Designing a nanobody against the cysteine protease Prp

A cysteine sits on a helix in the site we are looking at today, with a run of strands nearby. It belongs to Prp, a ribosomal processing cysteine protease from Clostridiaceae, and our binder was a nanobody. All structures and outcomes here came from prediction, not measurement, so real binding may differ.

The target sequence, possibly one domain of the protein: MTNILFQKRDDNFIAFKIEGHSDYADKGEDIVCAAISALSQSVVIGLEEVLYIKSDYDIKDGFLHMSLKDNSIQDIEKSQVLLKTFFKSLKSISVSYVKYITIQIEEV

The starting nanobody: QVQLQESGGGLVQAGGSLRLSCTASGRTLFIVAYGWFRQAPGKEREFVATVSRYDGSTDYADSVKGRFTISRDNAKNTVYLQMNSLKPEDTAVYYCAARLFSLFAGRDEFDYWGQGTQVTVSS

Predicted complex (target, then binder):
Amino acid sequence: MTNILFQKRDDNFIAFKIEGHSDYADKGEDIVCAAISALSQSVVIGLEEVLYIKSDYDIKDGFLHMSLKDNSIQDIEKSQVLLKTFFKSLKSISVSYVKYITIQIEEV
Amino acid sequence: QVQLQESGGGLVQAGGSLRLSCTASGRTLFIVAYGWFRQAPGKEREFVATVSRYDGSTDYADSVKGRFTISRDNAKNTVYLQMNSLKPEDTAVYYCAARLFSLFAGRDEFDYWGQGTQVTVSS
Repeated sequence: MTNILFQKRDDNFIAFKIEGHSDYADKGEDIVCAAISALSQSVVIGLEEVLYIKSDYDIKDGFLHMSLKDNSIQDIEKSQVLLKTFFKSLKSISVSYVKYITIQIEEV
Repeated sequence: QVQLQESGGGLVQAGGSLRLSCTASGRTLFIVAYGWFRQAPGKEREFVATVSRYDGSTDYADSVKGRFTISRDNAKNTVYLQMNSLKPEDTAVYYCAARLFSLFAGRDEFDYWGQGTQVTVSS
């Protein structure tokens, strides 16, 4: 089970946290983990290398957290195309893989 | 795209010490661990040591425990291998390696490798 938490402030996504799992159970879990790994890394690359937004990251085996909590409103607004696309992509994947993905939103 | 560059290899007498360095460049944000491996002539490449970039936790091959120390400096994107009490059987090409982030937390494969640095221990 891959657990994904988004944080929103007003209408803006400002953070996401992804927790994977240590053991591969079956092909569906492998596909989901691979897809989410690729998508989440593309978001981080988009922020760092395309938008040049420096955010807070905590990256380790099976875990990825990105936060714009302390960034300017300008940075947060610039990131929304990227973050909303990420969220909608995950929702689309979850339709086909409902038992492998949880997606939650927390208002802050 | 990560590049790894080793330095510090050379010739040393048995019982001596060497310190290897490896600097990572390029897209280093996703590096989650560094490792050192070695390959002696005619042998398979073998694990030496690893260090977590996140919490600094380490692991060592039994053959080097107590003699070698791996460490890292995240600000410099650099990993070190302090080699003490060197033996002729430590003679090998030493490779720096980096493992990238994956949601598969049990993955222990290394994705990027340096060109290697020769360590020769004479008796």

Numbering runs sequentially along each chain, with no antibody scheme. At the start, the nanobody's CDR1 lay across the target's Val44, Ile45 and Ile59, while CDR3 reached toward Cys33 and Gly62. Mutations were always in the nanobody, and each mutant was built from, and compared with, the best design so far.

1. F30W+S102L+L103E was computed to be strongly unfavorable. In CDR1, Phe30 had rested on the target's Gln41, Val44, Ile45 and Ile59. In CDR3, Ser102 had made a backbone hydrogen bond with the target's Gly62, and Leu103 had nestled against Ile18 and Ile36. The mutant could not be placed reliably. A charge among those isoleucines was a plausible culprit, though no mutation was isolated.

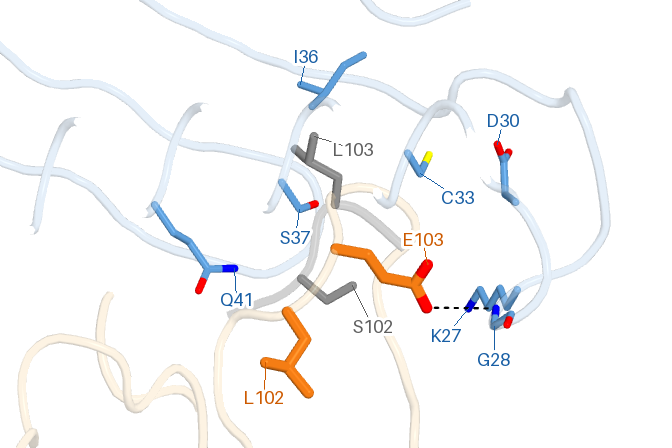
L103E and S102L near the target's Cys33, Ile36 and Ser37, with old side chains gray, new ones orange and target residues blue. In every panel, a dashed line is a polar contact in that particular model; a bond that most other predictions lack is treated as absent in the text.

2. Y54S, in CDR2, was computed to be favorable and was carried forward. The tyrosine had leaned on the target's Lys60, which the serine only grazed. Evidently that packing was dispensable, but the contacts did not explain the gain.

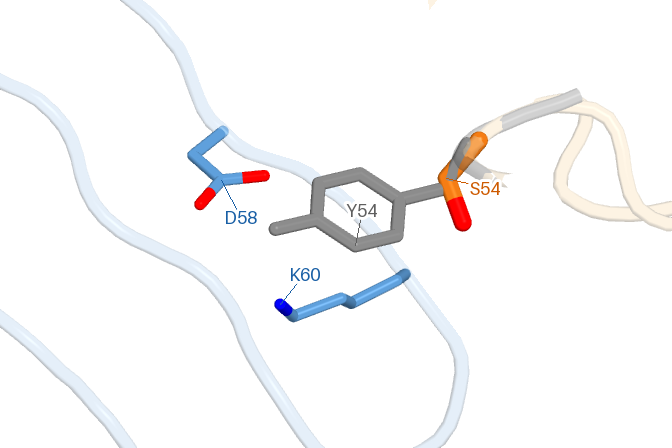
Y54S beside the target's Asp58 and Lys60.

3. For L103F, the computed effect was unfavorable. The ring kept the target's Ile18 and Ile36 and reached Cys33 and Phe63, but contact with Gly20 went, as did the hydrogen bond from the nanobody backbone to Ser37. Perhaps the larger, stiffer side chain nudged the loop out of position.

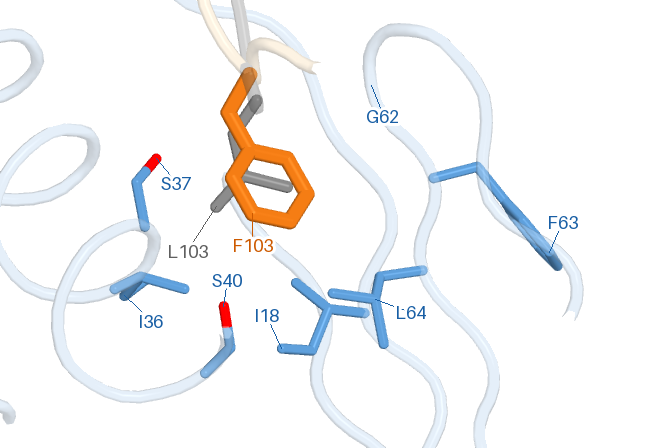
L103F among the target's Ile18, Ile36, Ser37 and Phe63.

4. L29W+F30L+V32L, all in CDR1, came out as highly unfavorable in the computation. All the original residues had touched the target's Ile59, with Leu29 also on Tyr57 and Val32 on Lys60 and Asp61. No dependable complex emerged. The replacements were all hydrophobic, so shape may have been the problem.

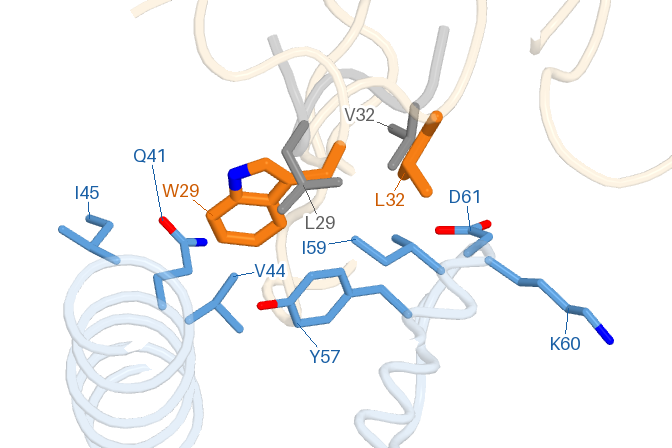
L29W and V32L near the target's Tyr57, Ile59 and Lys60.

5. F30N alone was computed to be very unfavorable. Phenylalanine had covered the target's Val44, Ile45 and Ile59, and with asparagine the binding arrangement became uncertain. A small polar amide was probably a poor cover for that greasy patch.

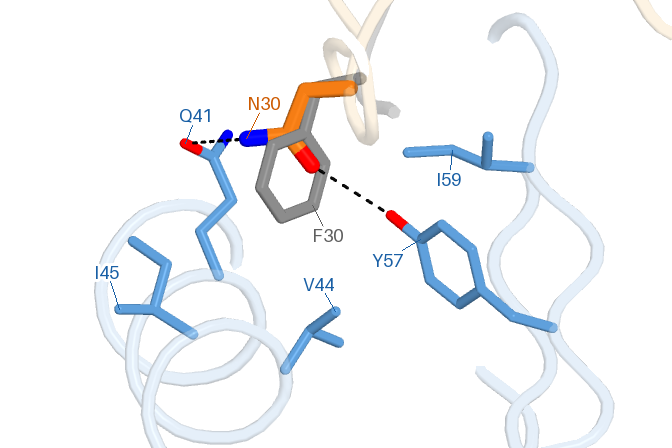
F30N facing the target's Val44, Ile45 and Ile59.

6. With R27K+V32D+A105N, the computed result was severely unfavorable. Arg27 had formed a salt bridge with the target's Glu49, Val32 had touched Ile59, Lys60 and Asp61, and Ala105 had only brushed the surface. There was no trustworthy structure to inspect. The new aspartate might have repelled the target's Asp61, but the other mutations could also have contributed.

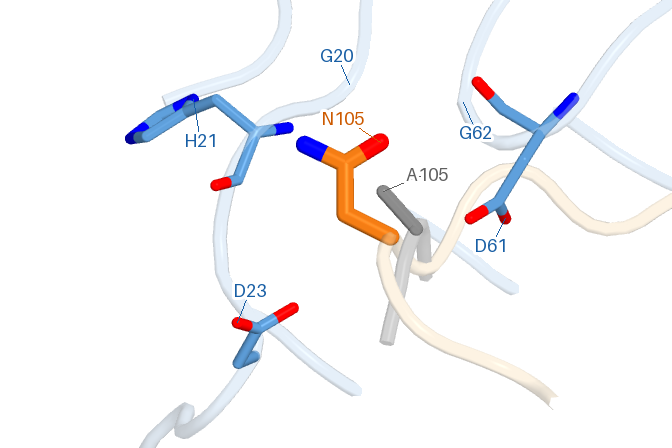
A105N near the target's His21, Asp61 and Gly62.

7. F30Y+L103I+A105V was also computed to be strongly unfavorable. It added a hydroxyl to the ring over the target's Val44 and Ile45, and put side chains that branch close to the backbone into CDR3, where Leu103 had met the target's Ile18 and Ile36. The mutant found no convincing position, so blame could not be assigned.

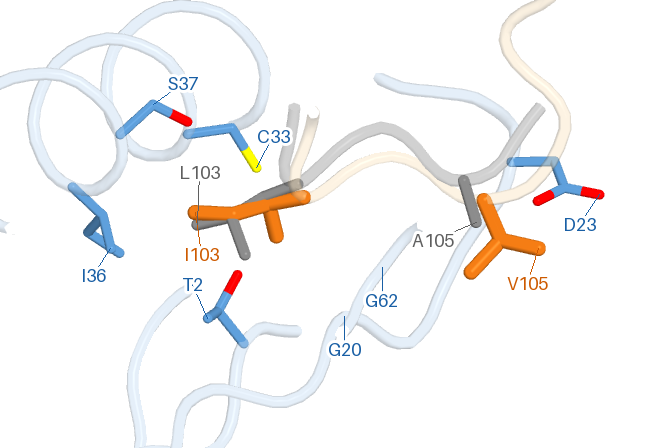
L103I and A105V near the target's Gly20, Ile36 and Gly62.

8. F101K, in CDR3, was computed to be unfavorable. Phenylalanine had lain against the target's Ser37, Gln41, Ile59, Phe63 and Leu64. Lysine kept Ile59 and Leu64 and hydrogen-bonded to the backbone of Lys60 and Phe63. However, the nanobody's Ser102 lost its bond to Gly62, and Leu103 slipped off Ile18 and Ile36. The ring seemed to have been steadying its neighbors.

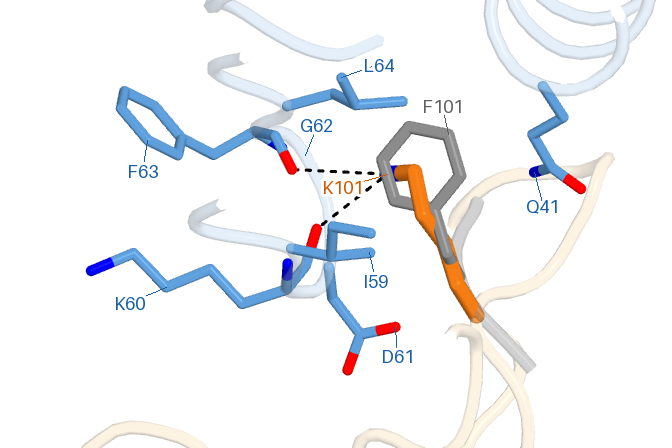
F101K beside the target's Ile59, Lys60, Phe63 and Leu64.

9. The computation was favorable for F104I, which joined Y54S in the best design so far. This CDR3 phenylalanine had touched the target's His21, Asp30 and Cys33, whereas isoleucine settled on Ala34. The backbone of the nanobody's Phe101 also gained a hydrogen bond to Gln41. A more compact side chain may have let the loop seat better.

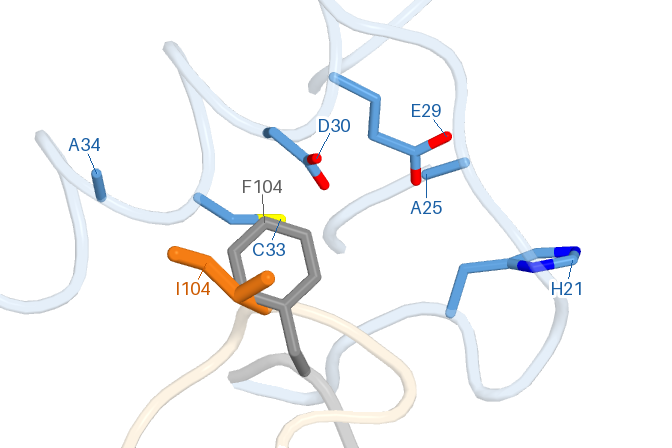
F104I near the target's His21, Asp30, Cys33 and Ala34.

10. F101I was computed to be unfavorable. Isoleucine held on to the target's Ile59 and Leu64 but gave up Ser37, Phe63 and Gln41, including that new hydrogen bond. Being hydrophobic was apparently not enough without the ring's breadth.

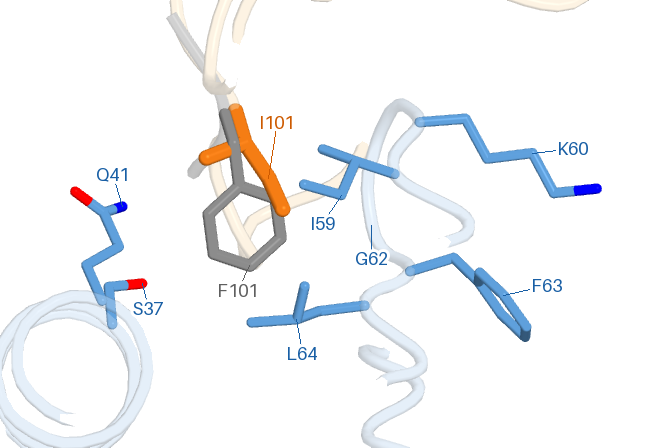
F101I among the target's Gln41, Ile59, Phe63 and Leu64.

11. R27S, in CDR1, had an unfavorable computed effect. Arginine had lain along the target's Ile45 and paired with Glu49, while serine made no lasting contact. The nanobody's Leu29 also left Ile59. The long, positive side chain likely helped moor this end of the loop.

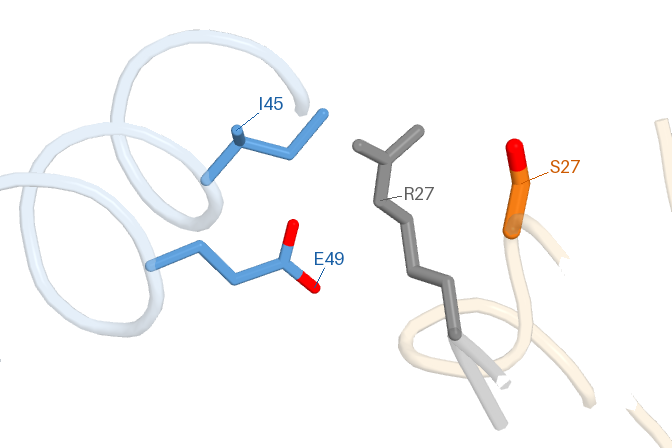
R27S opposite the target's Ile45 and Glu49.

12. L29M was computed to be neutral, so leucine stayed. Methionine traded the target's Tyr57 and Ile59 for Val44 and Glu48 on the helix. Either resting place seemed acceptable for a flexible hydrophobic side chain.

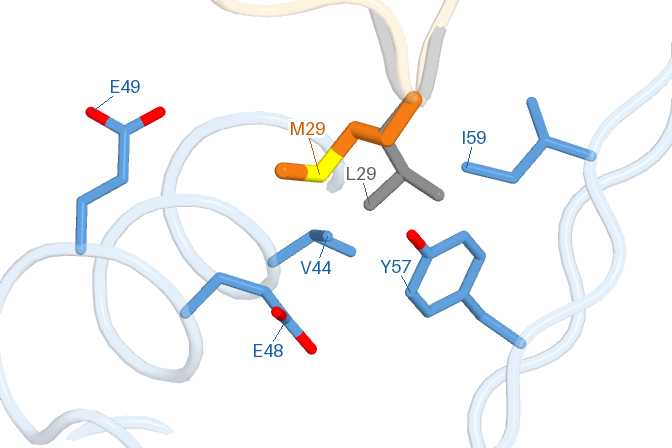
L29M near the target's Val44, Glu48, Tyr57 and Ile59.

13. F101K, now alongside Ile104, was computed to be strongly unfavorable. Of the ring's partners on the target, lysine retained only Ile59 and Leu64, this time with no hydrogen bonds. Again the nanobody's Ser102 let go of Gly62 and Leu103 of Ile18, and Val32 lost Ile59 too. The damage appeared to spread to both loops.

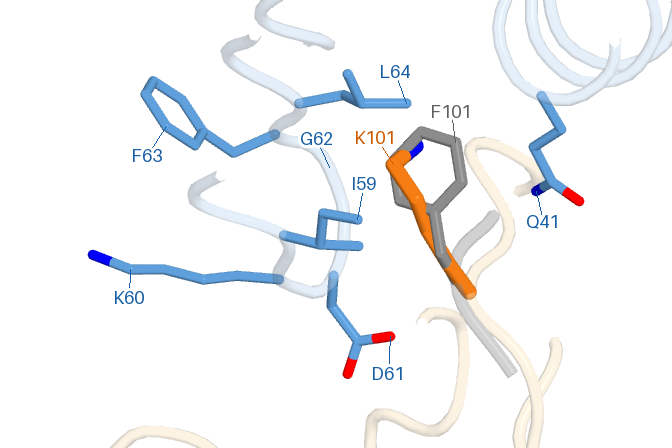
F101K beside the target's Gln41, Ile59, Gly62 and Leu64.

14. F30L by itself made no real computed difference and was not kept. Leucine stayed on the target's Gln41 and Val44 but missed Ile45 and Ile59. Meanwhile the nanobody's Leu29 gained Glu48, and Phe101 stopped packing against Ser37 and Gln41. Set beside the asparagine result, this suggested that position 30 needed hydrophobic bulk, though not necessarily a ring.

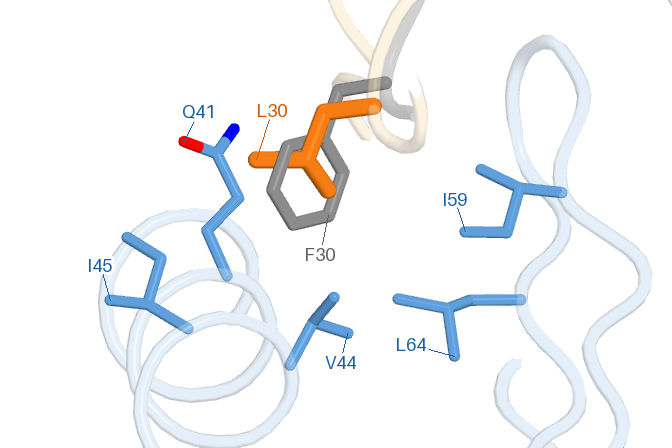
F30L facing the target's Gln41, Val44, Ile45 and Ile59.

15. For F101S, the computed outcome was heavily unfavorable. Serine hydrogen-bonded to the target's Gln41 through both backbone and side chain, yet abandoned Ile59, Phe63 and Leu64. Polar bonding evidently could not make up for leaving that hydrophobic surface uncovered.

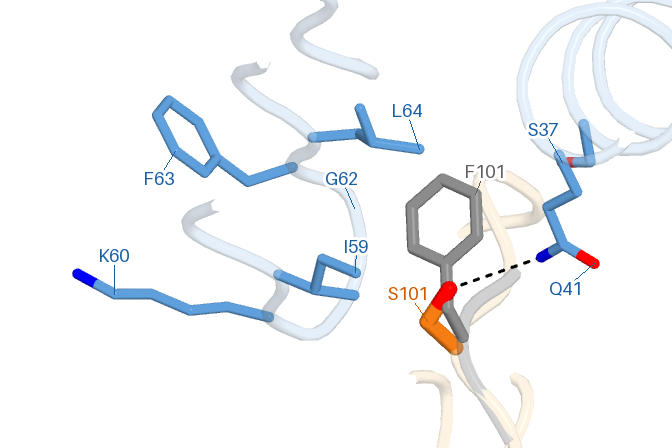
F101S near the target's Gln41, Ile59, Phe63 and Leu64.

16. I104V was computed to be neither favorable nor unfavorable, and isoleucine remained. Valine kept the target's Ala34 and added Cys33, so either compact, branched side chain seemed to fit.

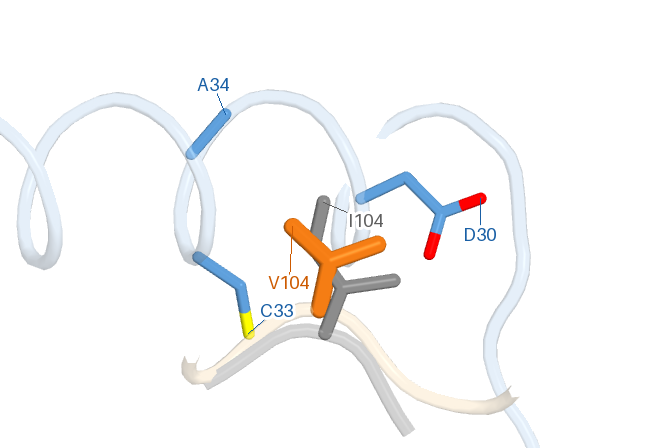
I104V beside the target's Asp30, Cys33 and Ala34.

17. F30L+V32T+S102R was computed to be favorable and became the best design so far. Leu30 covered the target's Gln41, Val44 and Ile45. Thr32, shaped like valine, preserved the packing on Ile59 and Lys60 and added a hydrogen bond to Asp61. Arg102 simply kept serine's backbone bond with Gly62. Since F30L alone had been neutral, the gain probably involved the other mutations. Threonine's new bond was an appealing explanation, but it was never tested separately.

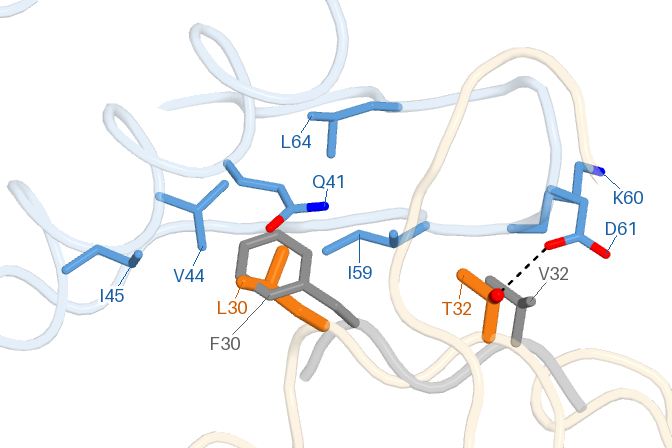
F30L and V32T near the target's Val44, Ile45, Ile59 and Asp61.

18. L29S+F101W+L103M proved strongly unfavorable in the computation. Ser29 hydrogen-bonded to the target's Glu48 but lost leucine's packing on Val44, Tyr57 and Ile59. Trp101 spread onto the target's Ser37, Ser40 and Lys60 and formed extra hydrogen bonds, while Met103 reproduced leucine's contacts. Lost hydrophobic cover or crowding by the tryptophan could have been responsible.

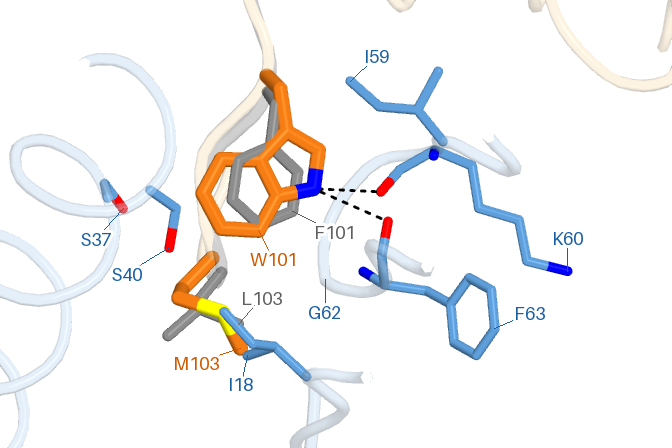
F101W and L103M among the target's Ile18, Ser40, Ile59 and Phe63.

The best design overall was mutant 17, carrying F30L+V32T+Y54S+S102R+F104I. It was computed to be far more favorable than the start, with a confidently modelled interface.

Its sequence: QVQLQESGGGLVQAGGSLRLSCTASGRTLLITAYGWFRQAPGKEREFVATVSRSDGSTDYADSVKGRFTISRDNAKNTVYLQMNSLKPEDTAVYYCAARLFRLIAGRDEFDYWGQGTQVTVSS

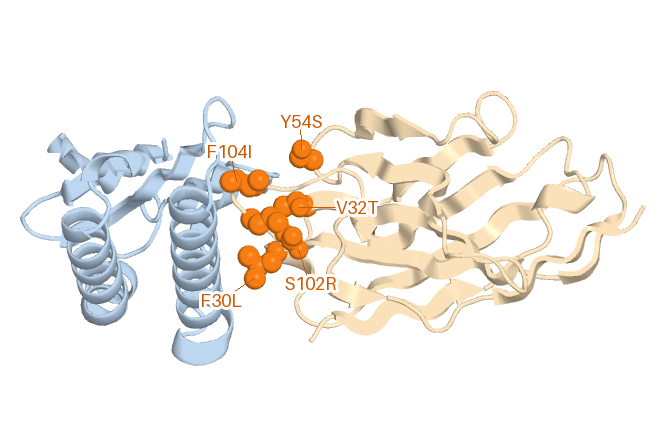
The final complex, with the target pale blue, the nanobody pale orange and side chains that differ from the start as orange spheres.

So what did this target want from a binder? In CDR3, the predictions favored phenylalanine at 101, over the target's Ile59, Phe63 and Leu64, and leucine at 103, against Ile18 and Ile36. Between them, position 102 bonded to the target's Gly62 through its backbone, as serine or arginine. Position 104 did best with isoleucine or valine near the target's Cys33 and Ala34.

In CDR1, the predictions favored arginine at 27 for the target's Glu49, leucine or methionine at 29, and leucine or phenylalanine at 30 over Val44. Threonine at 32 suited the best combination, joining the nanobody's unchanged Arg99 at the target's Asp61. In CDR2, serine was preferred to tyrosine at 54.

The choices to avoid, by these predictions, were asparagine at 30, serine at 27, phenylalanine at 103, and lysine, isoleucine or serine at 101. Above all, they favored keeping the hydrophobic patches covered, even when a polar replacement offered new hydrogen bonds.